# Interface mutations in a minibinder against a phenylalanine–tRNA ligase domain

The target is the tRNA-binding domain of the phenylalanine–tRNA ligase beta subunit from Rickettsia typhi.

Target sequence: ATELQKFEVAYIRNIKPHPSADKLKLCDVETKNGILQIVCGASNVRADIKVVLANIGIEIPKGNFKIKESIIRGEKSYGMLCSEEELLLSSDSNGIIELPEYAVVGDNFT

Starting binder sequence: DLFDERDEALEAFRNAPSLEAKRRAAETLKQYAFELLFTFQGVLGPEAEEIGFNPEKIMRIMEDALRELERLEQ

Structure prediction before any mutation:
Amino acid sequence: ATELQKFEVAYIRNIKPHPSADKLKLCDVETKNGILQIVCGASNVRADIKVVLANIGIEIPKGNFKIKESIIRGEKSYGMLCSEEELLLSSDSNGIIELPEYAVVGDNFT
Amino acid sequence: DLFDERDEALEAFRNAPSLEAKRRAAETLKQYAFELLFTFQGVLGPEAEEIGFNPEKIMRIMEDALRELERLEQ
């Protein structure tokens, strides 16, 4: 079973194209620990949405791997923005989870 | 494509003529493994199956290579 409270509610402040990878975006993500750069390849990634963040050290249920500081074609990523499939919540969703306006940035995801 | 590049790095690791060359190939393999994970996150169901995107397999291939390298460096 997936323990969802280990994931964080975060907010995408800004995105820009990855300079060396056409399908990726560099996201400035507001978290409880400040603004972090996070690389994301999801089709729905965009500024001004609330999202579910796996911080460094958090295990992604789909695939059973831990998030670590990564360098993707020269750009650092300090976490991963999660989809429902990655959290084993659904097989029907597309892209990363978009949370409703009432979600509180910095809270645990539940 | 990225899957071909990952497979080439894996072959380079397997066929490397020295421990130093194996280390370099393993680092390249790791970079492509994470690039695949981030590039195709959110690709689901039939589309994921069509392109062969499988996070568990990607990580297993990378981790097996890194484990072998660690064993050889001891």

All structures and effects described here are computed predictions, plausible but experimentally untested.

## The periphery: helix 4 and the loop

The starting binder is the initial template. The first candidate mutates E to K at position 56 in helix 4, where glutamate rests against target G63. The mutation is predicted to be neutral and is not kept. Lysine makes the same contact, suggesting that charge matters little here.

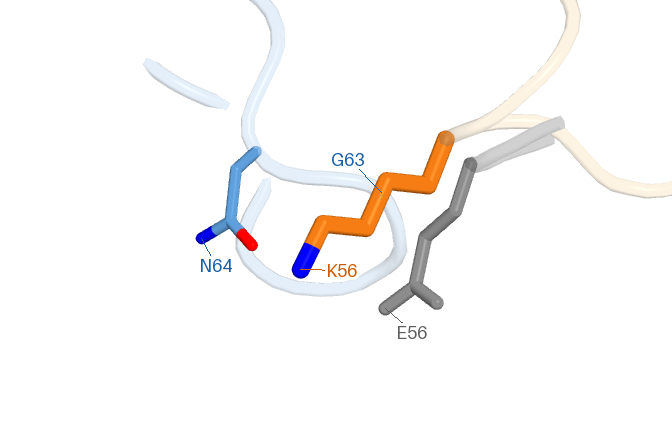
E to K at position 56 near target G63 and N64, with the old side chain gray, the new one orange and target residues blue. Each close-up shows one of several predicted models, with close polar atoms joined by dashes; the discussion ignores those that don't recur across predictions.

Mutating L to E at position 44 alters a loop residue lying against target E85 and S93. Predicted affinity falls. No reliable bound arrangement emerges, possibly because the new carboxylate repels target E85.

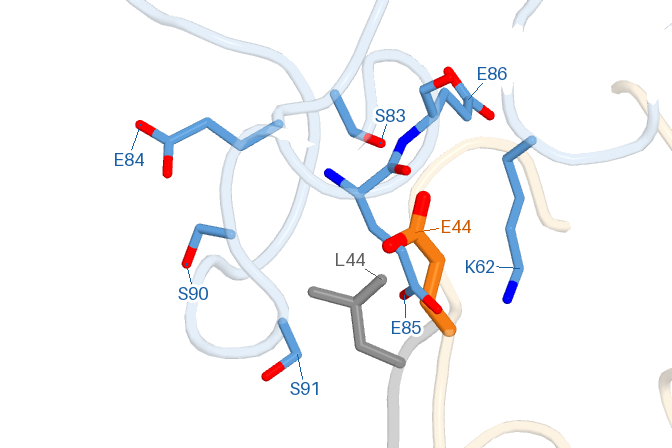
L to E at position 44, overlaid on the template near target E85 and E86.

## Helix 2 and its neighbours

In helix 2, binder F38 contacts target V39 and M80 and shares a backbone hydrogen bond with target G41. Mutating F to M at position 38 is predicted to diminish binding. The binder's placement becomes uncertain; flexible methionine may be a poor substitute for a flat, rigid ring.

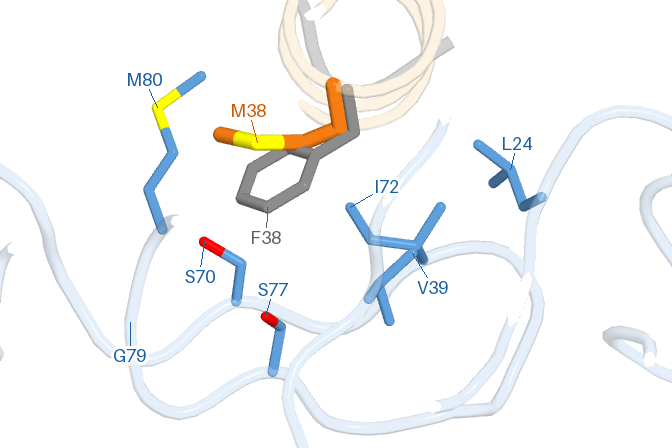
F to M at position 38, overlaid on the template near target V39 and M80.

Another candidate mutates F to I at position 38, offering the same target residues a branched side chain. It is expected to be a weaker binder. No dependable complex is modelled, and hydrophobicity alone appears insufficient at this site.

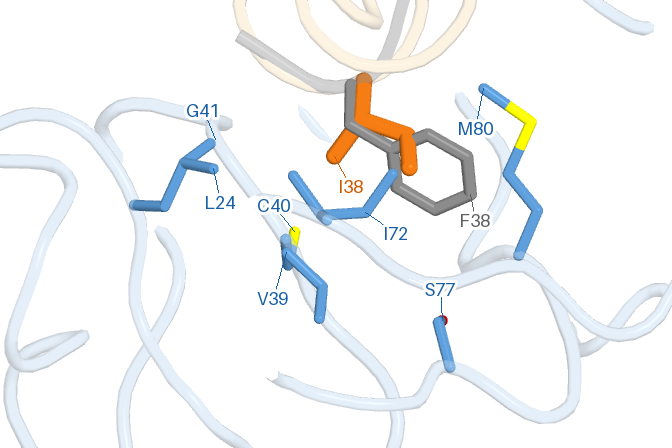
F to I at position 38, overlaid on the template near target V39 and M80.

T to W at position 39 is paired with M to I at position 59 in helix 4, replacing residues that touch target K23 and F65, respectively. Predicted affinity drops. Without a trustworthy structure, the effects of added bulk and altered branching cannot be separated.

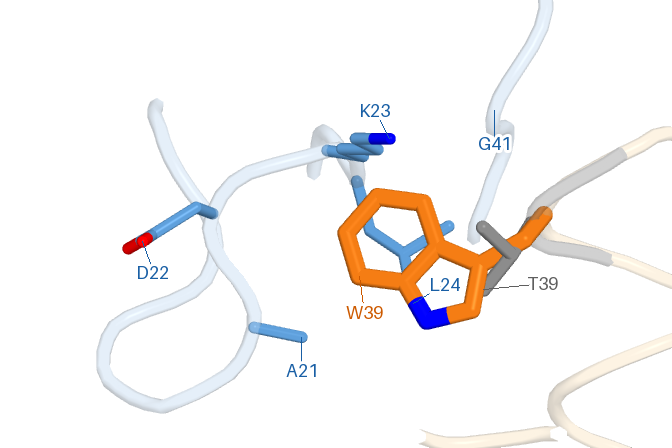
T to W at position 39, overlaid on the template near target K23.

F to R at position 38 and L to G at position 44 replace the ring against target V39 and M80 and the leucine against target E85 and S93. The pair is predicted to be deleterious. The binding mode is unresolved, although both burying a charge and loosening the loop could be costly.

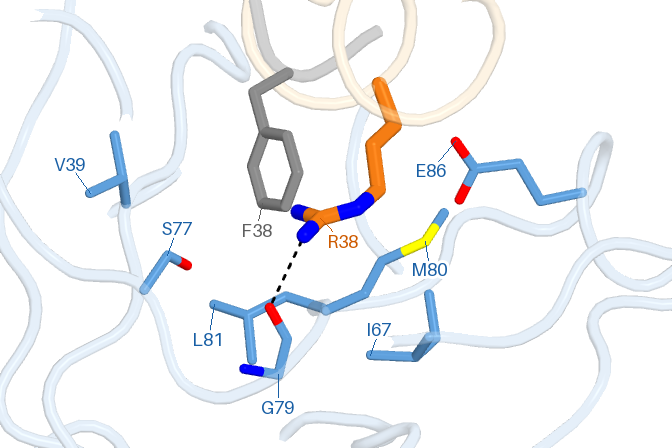
F to R at position 38 near target V39 and M80.

## Facing target residues 65 to 73

Two helix 2 mutations come together: Q to N at position 31, which lacks a steady partner, and L to I at position 37, which touches target F65. Predicted affinity rises sharply, and this candidate becomes the template. Binder N31 lies against target I71 and hydrogen bonds to its backbone, while binder I37 grazes target M80. Binder K30 also gains contacts with target K68 and E69, as does binder F34 with target F65. The shorter amide may help seat the helix against the strand, though this comparison cannot divide the credit.

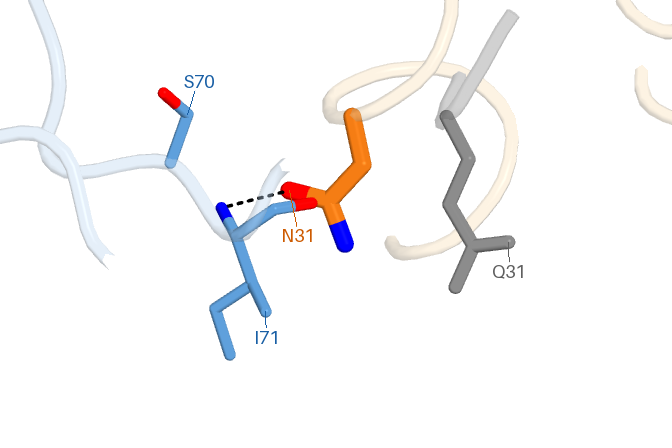
Q to N at position 31 near target S70 and I71.

The next candidate combines K to N at position 30 with L to K at position 44. In the template, K30 touches target K68 and hydrogen bonds to the target E69 backbone, while L44 meets target E85, D92 and S93. Predicted affinity is essentially unchanged, so the template stands. Binder N30 retains the hydrogen bond and K44 skims the target loop, whose acidic residues may accommodate lysine better than glutamate.

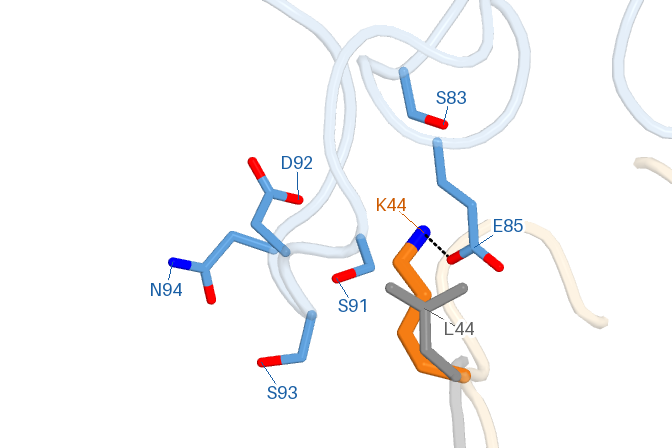
L to K at position 44 near target E85, D92 and S93.

N to W at position 31 replaces the amide bonded to target I71, and L to Y at position 66 alters a helix 4 contact with target K68. Together they are predicted to diminish binding greatly. The binder has no clear placement; tryptophan may crowd the strand, though tyrosine could also contribute.

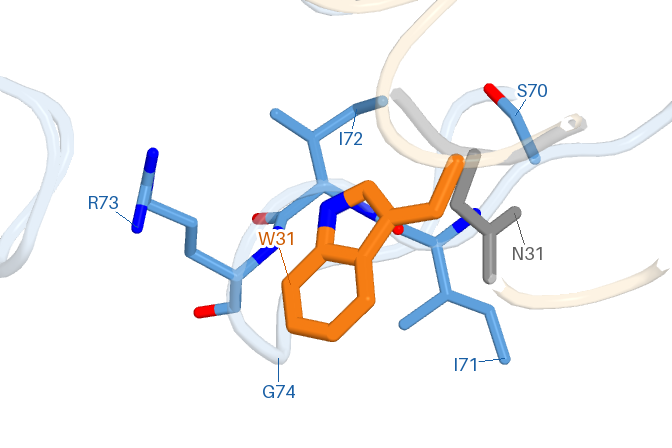
N to W at position 31, overlaid on the template near target S70 and I71.

Also in helix 4, M to Y at position 62 changes another residue touching target K68. This mutation is predicted to boost binding and joins the template. Tyrosine keeps the contact and adds a hydrogen bond to target K68, while binder L66 loses touch with that lysine. A ring bearing a hydroxyl plausibly suits both lysine's hydrocarbon stem and its polar groups.

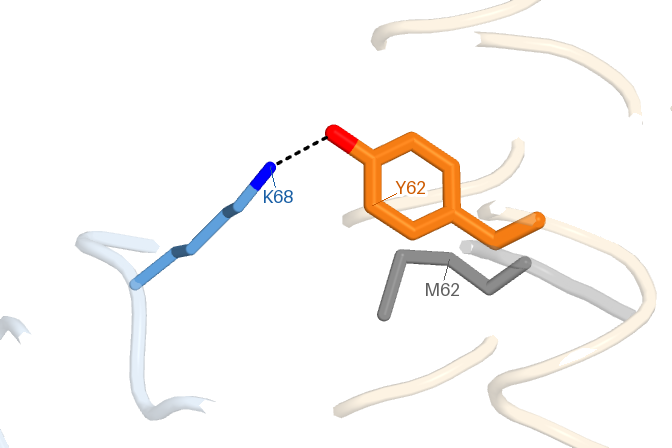
M to Y at position 62 beside target K68.

In helix 1, binder E5 forms a salt bridge with target R73. With E to W at position 5, predicted affinity falls. Tryptophan finds no lasting partner, and the binder loop trades packing against target E85 and E86 for contacts with target G41 and A42. The missing charge pair is the simplest explanation.

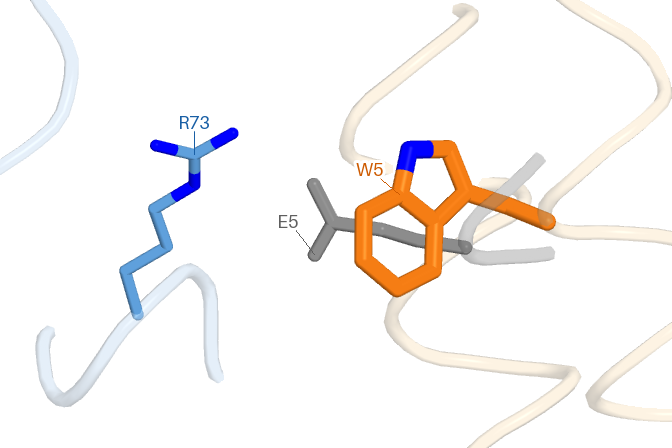
E to W at position 5 near target R73.

## Along helix 2 and into the loop

F to T at position 34 replaces a ring touching target F65, I67, K68 and S70. It accompanies Q to R at position 41, where the loop glutamine hydrogen bonds to target E86 and the target L81 backbone. This candidate is expected to be a much weaker binder. It has no convincing bound structure, which could reflect lost aromatic packing, disrupted hydrogen bonds or both.

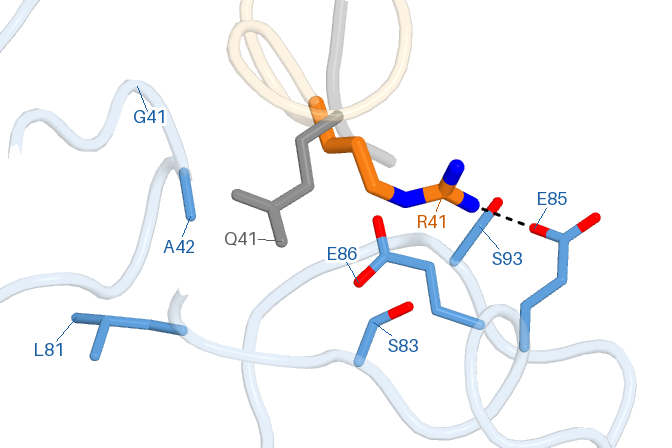
Q to R at position 41 near target L81 and E86.

K to R at position 30 and I to F at position 37 enlarge the residue contacting target K68 and E69 and the one contacting target F65 and M80. Predicted affinity falls steeply. The binder docks differently, with R30 hydrogen bonded to the backbone of target G63 and N64, and binder F37 lacking a stable contact. One or both larger side chains may not fit the earlier arrangement.

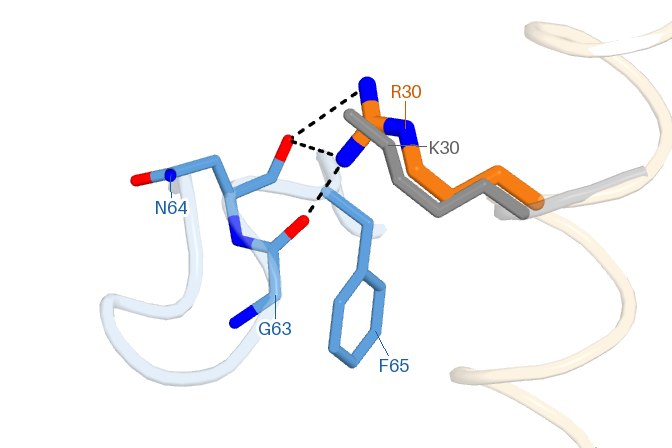
K to R at position 30 near target G63 and N64, with the template overlaid on the candidate.

Binder E35 lies against target I72 and R73, forming a salt bridge with the latter. Mutating E to I at position 35 is predicted to be strongly deleterious. The binder shifts, bringing isoleucine against target F65 and K68, which suggests that the salt bridge helps set the position of helix 2.

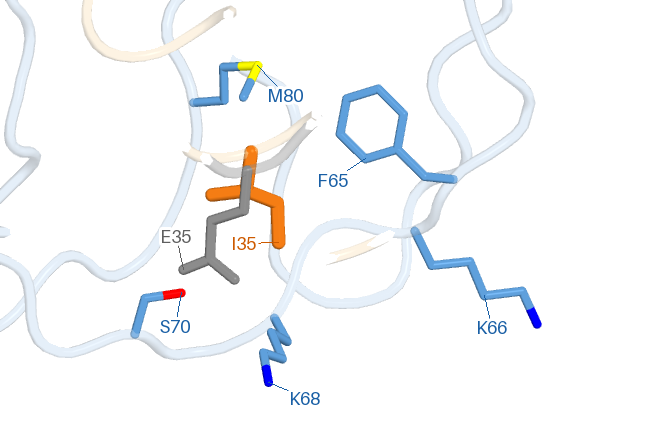
E to I at position 35 near target F65 and K68, with the template overlaid on the candidate.

N to E at position 31 puts an acid in place of the amide bonded to the target I71 backbone. Predicted affinity declines. Glutamate still touches target I71 but loses the hydrogen bond, perhaps because it is longer and cannot act as a donor. Binder F34 also loses target I67, and binder Q41 exchanges target E86 for G41 and M80.

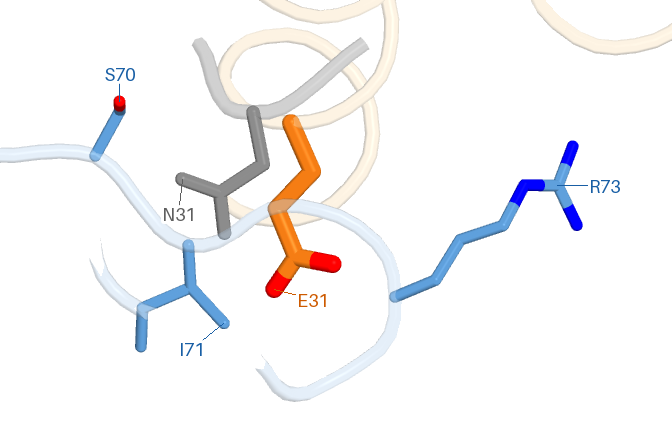
N to E at position 31 near target S70, I71 and R73.

N to R at position 31 is combined with L to A at position 44, changing the partner of target I71 and that of target E85, D92 and S93. A far weaker binder is expected. Alanine stays in contact and its backbone bonds to target S93, but arginine has no steady partner. Binder E5 loses its salt bridge, and binder K30 loses its hydrogen bond and lies near the like charge of target K68. Disruption along the strand seems the likelier cause, though neither mutation is isolated.

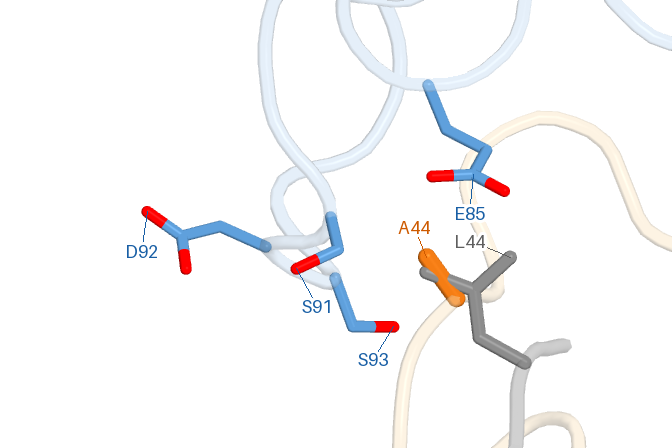
L to A at position 44 near target E85, S91 and S93.

N to I at position 31 presents target I71 with a nonpolar side chain instead of the amide. This is predicted to diminish binding severely. The new isoleucine makes no persistent contact, binder K30 parts from target K68 and E69, and binder F34 from target I67. Asparagine therefore appears to support its neighbours' contacts too.

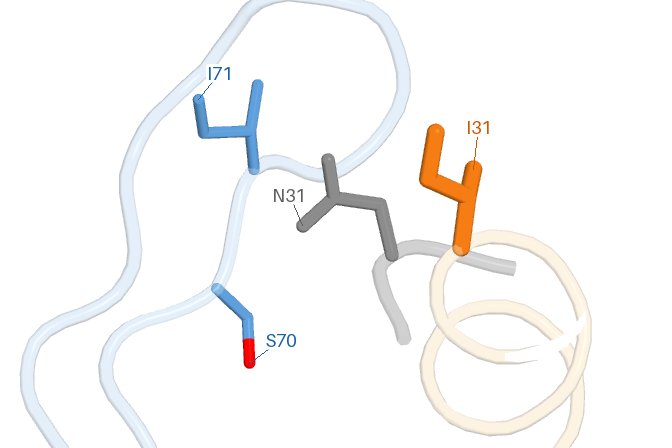
N to I at position 31 near target S70 and I71.

T to W at position 39, beside target K23, is paired with Q to K at position 41, the hydrogen-bonding partner of target L81 and E86. Predicted affinity drops greatly. No reliable contacts are available to explain the result or assign it to either mutation.

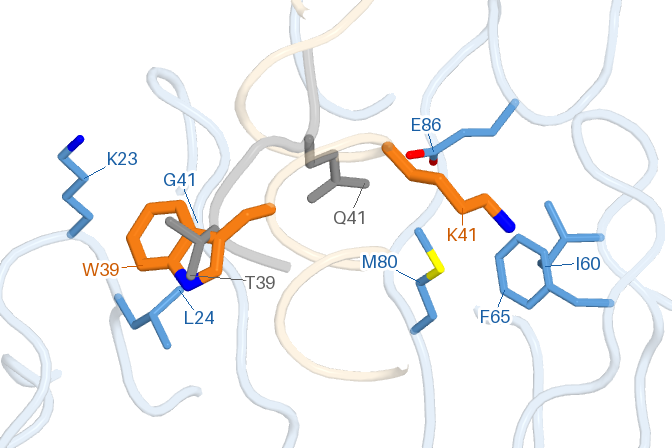
Q to K at position 41 and T to W at position 39, overlaid on the template near target K23, M80 and E86.

## The interface as a whole

The best design carries Q to N at position 31, L to I at position 37 and M to Y at position 62. Its interface is confidently modelled, and it is expected to bind far more strongly than the start.

Final sequence: DLFDERDEALEAFRNAPSLEAKRRAAETLKNYAFELIFTFQGVLGPEAEEIGFNPEKIMRIYEDALRELERLEQ

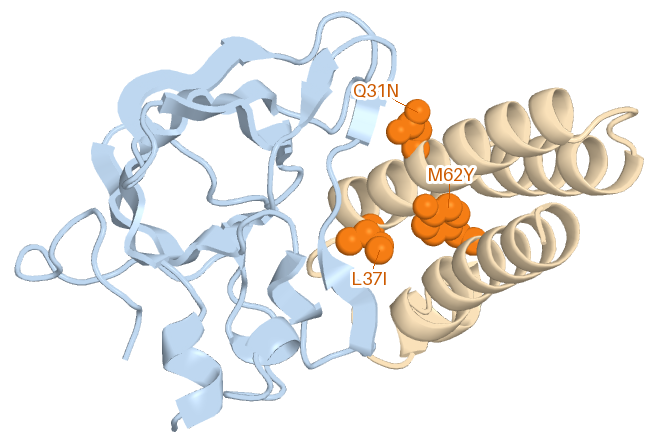
The final complex, with the target pale blue, the binder pale orange and side chains differing from the start as orange spheres.

The predictions favor an interface carried by binder helix 2: a short amide at position 31 for the target I71 backbone, an acid at 35 for target R73, and an aromatic ring at 38 for target V39, I72 and M80. Support comes from a second acid at binder position 5, also facing target R73, and tyrosine at 62 against target K68. Binder F34, I37, T39 and Q41 seem worth retaining, although they are varied only in pairs, while position 56 accepts either charge.

The predictions disfavor glutamate or isoleucine at position 31, aliphatic replacements at 38, hydrophobic replacements for either acid facing target R73, and a negative charge at 44 beside target E85.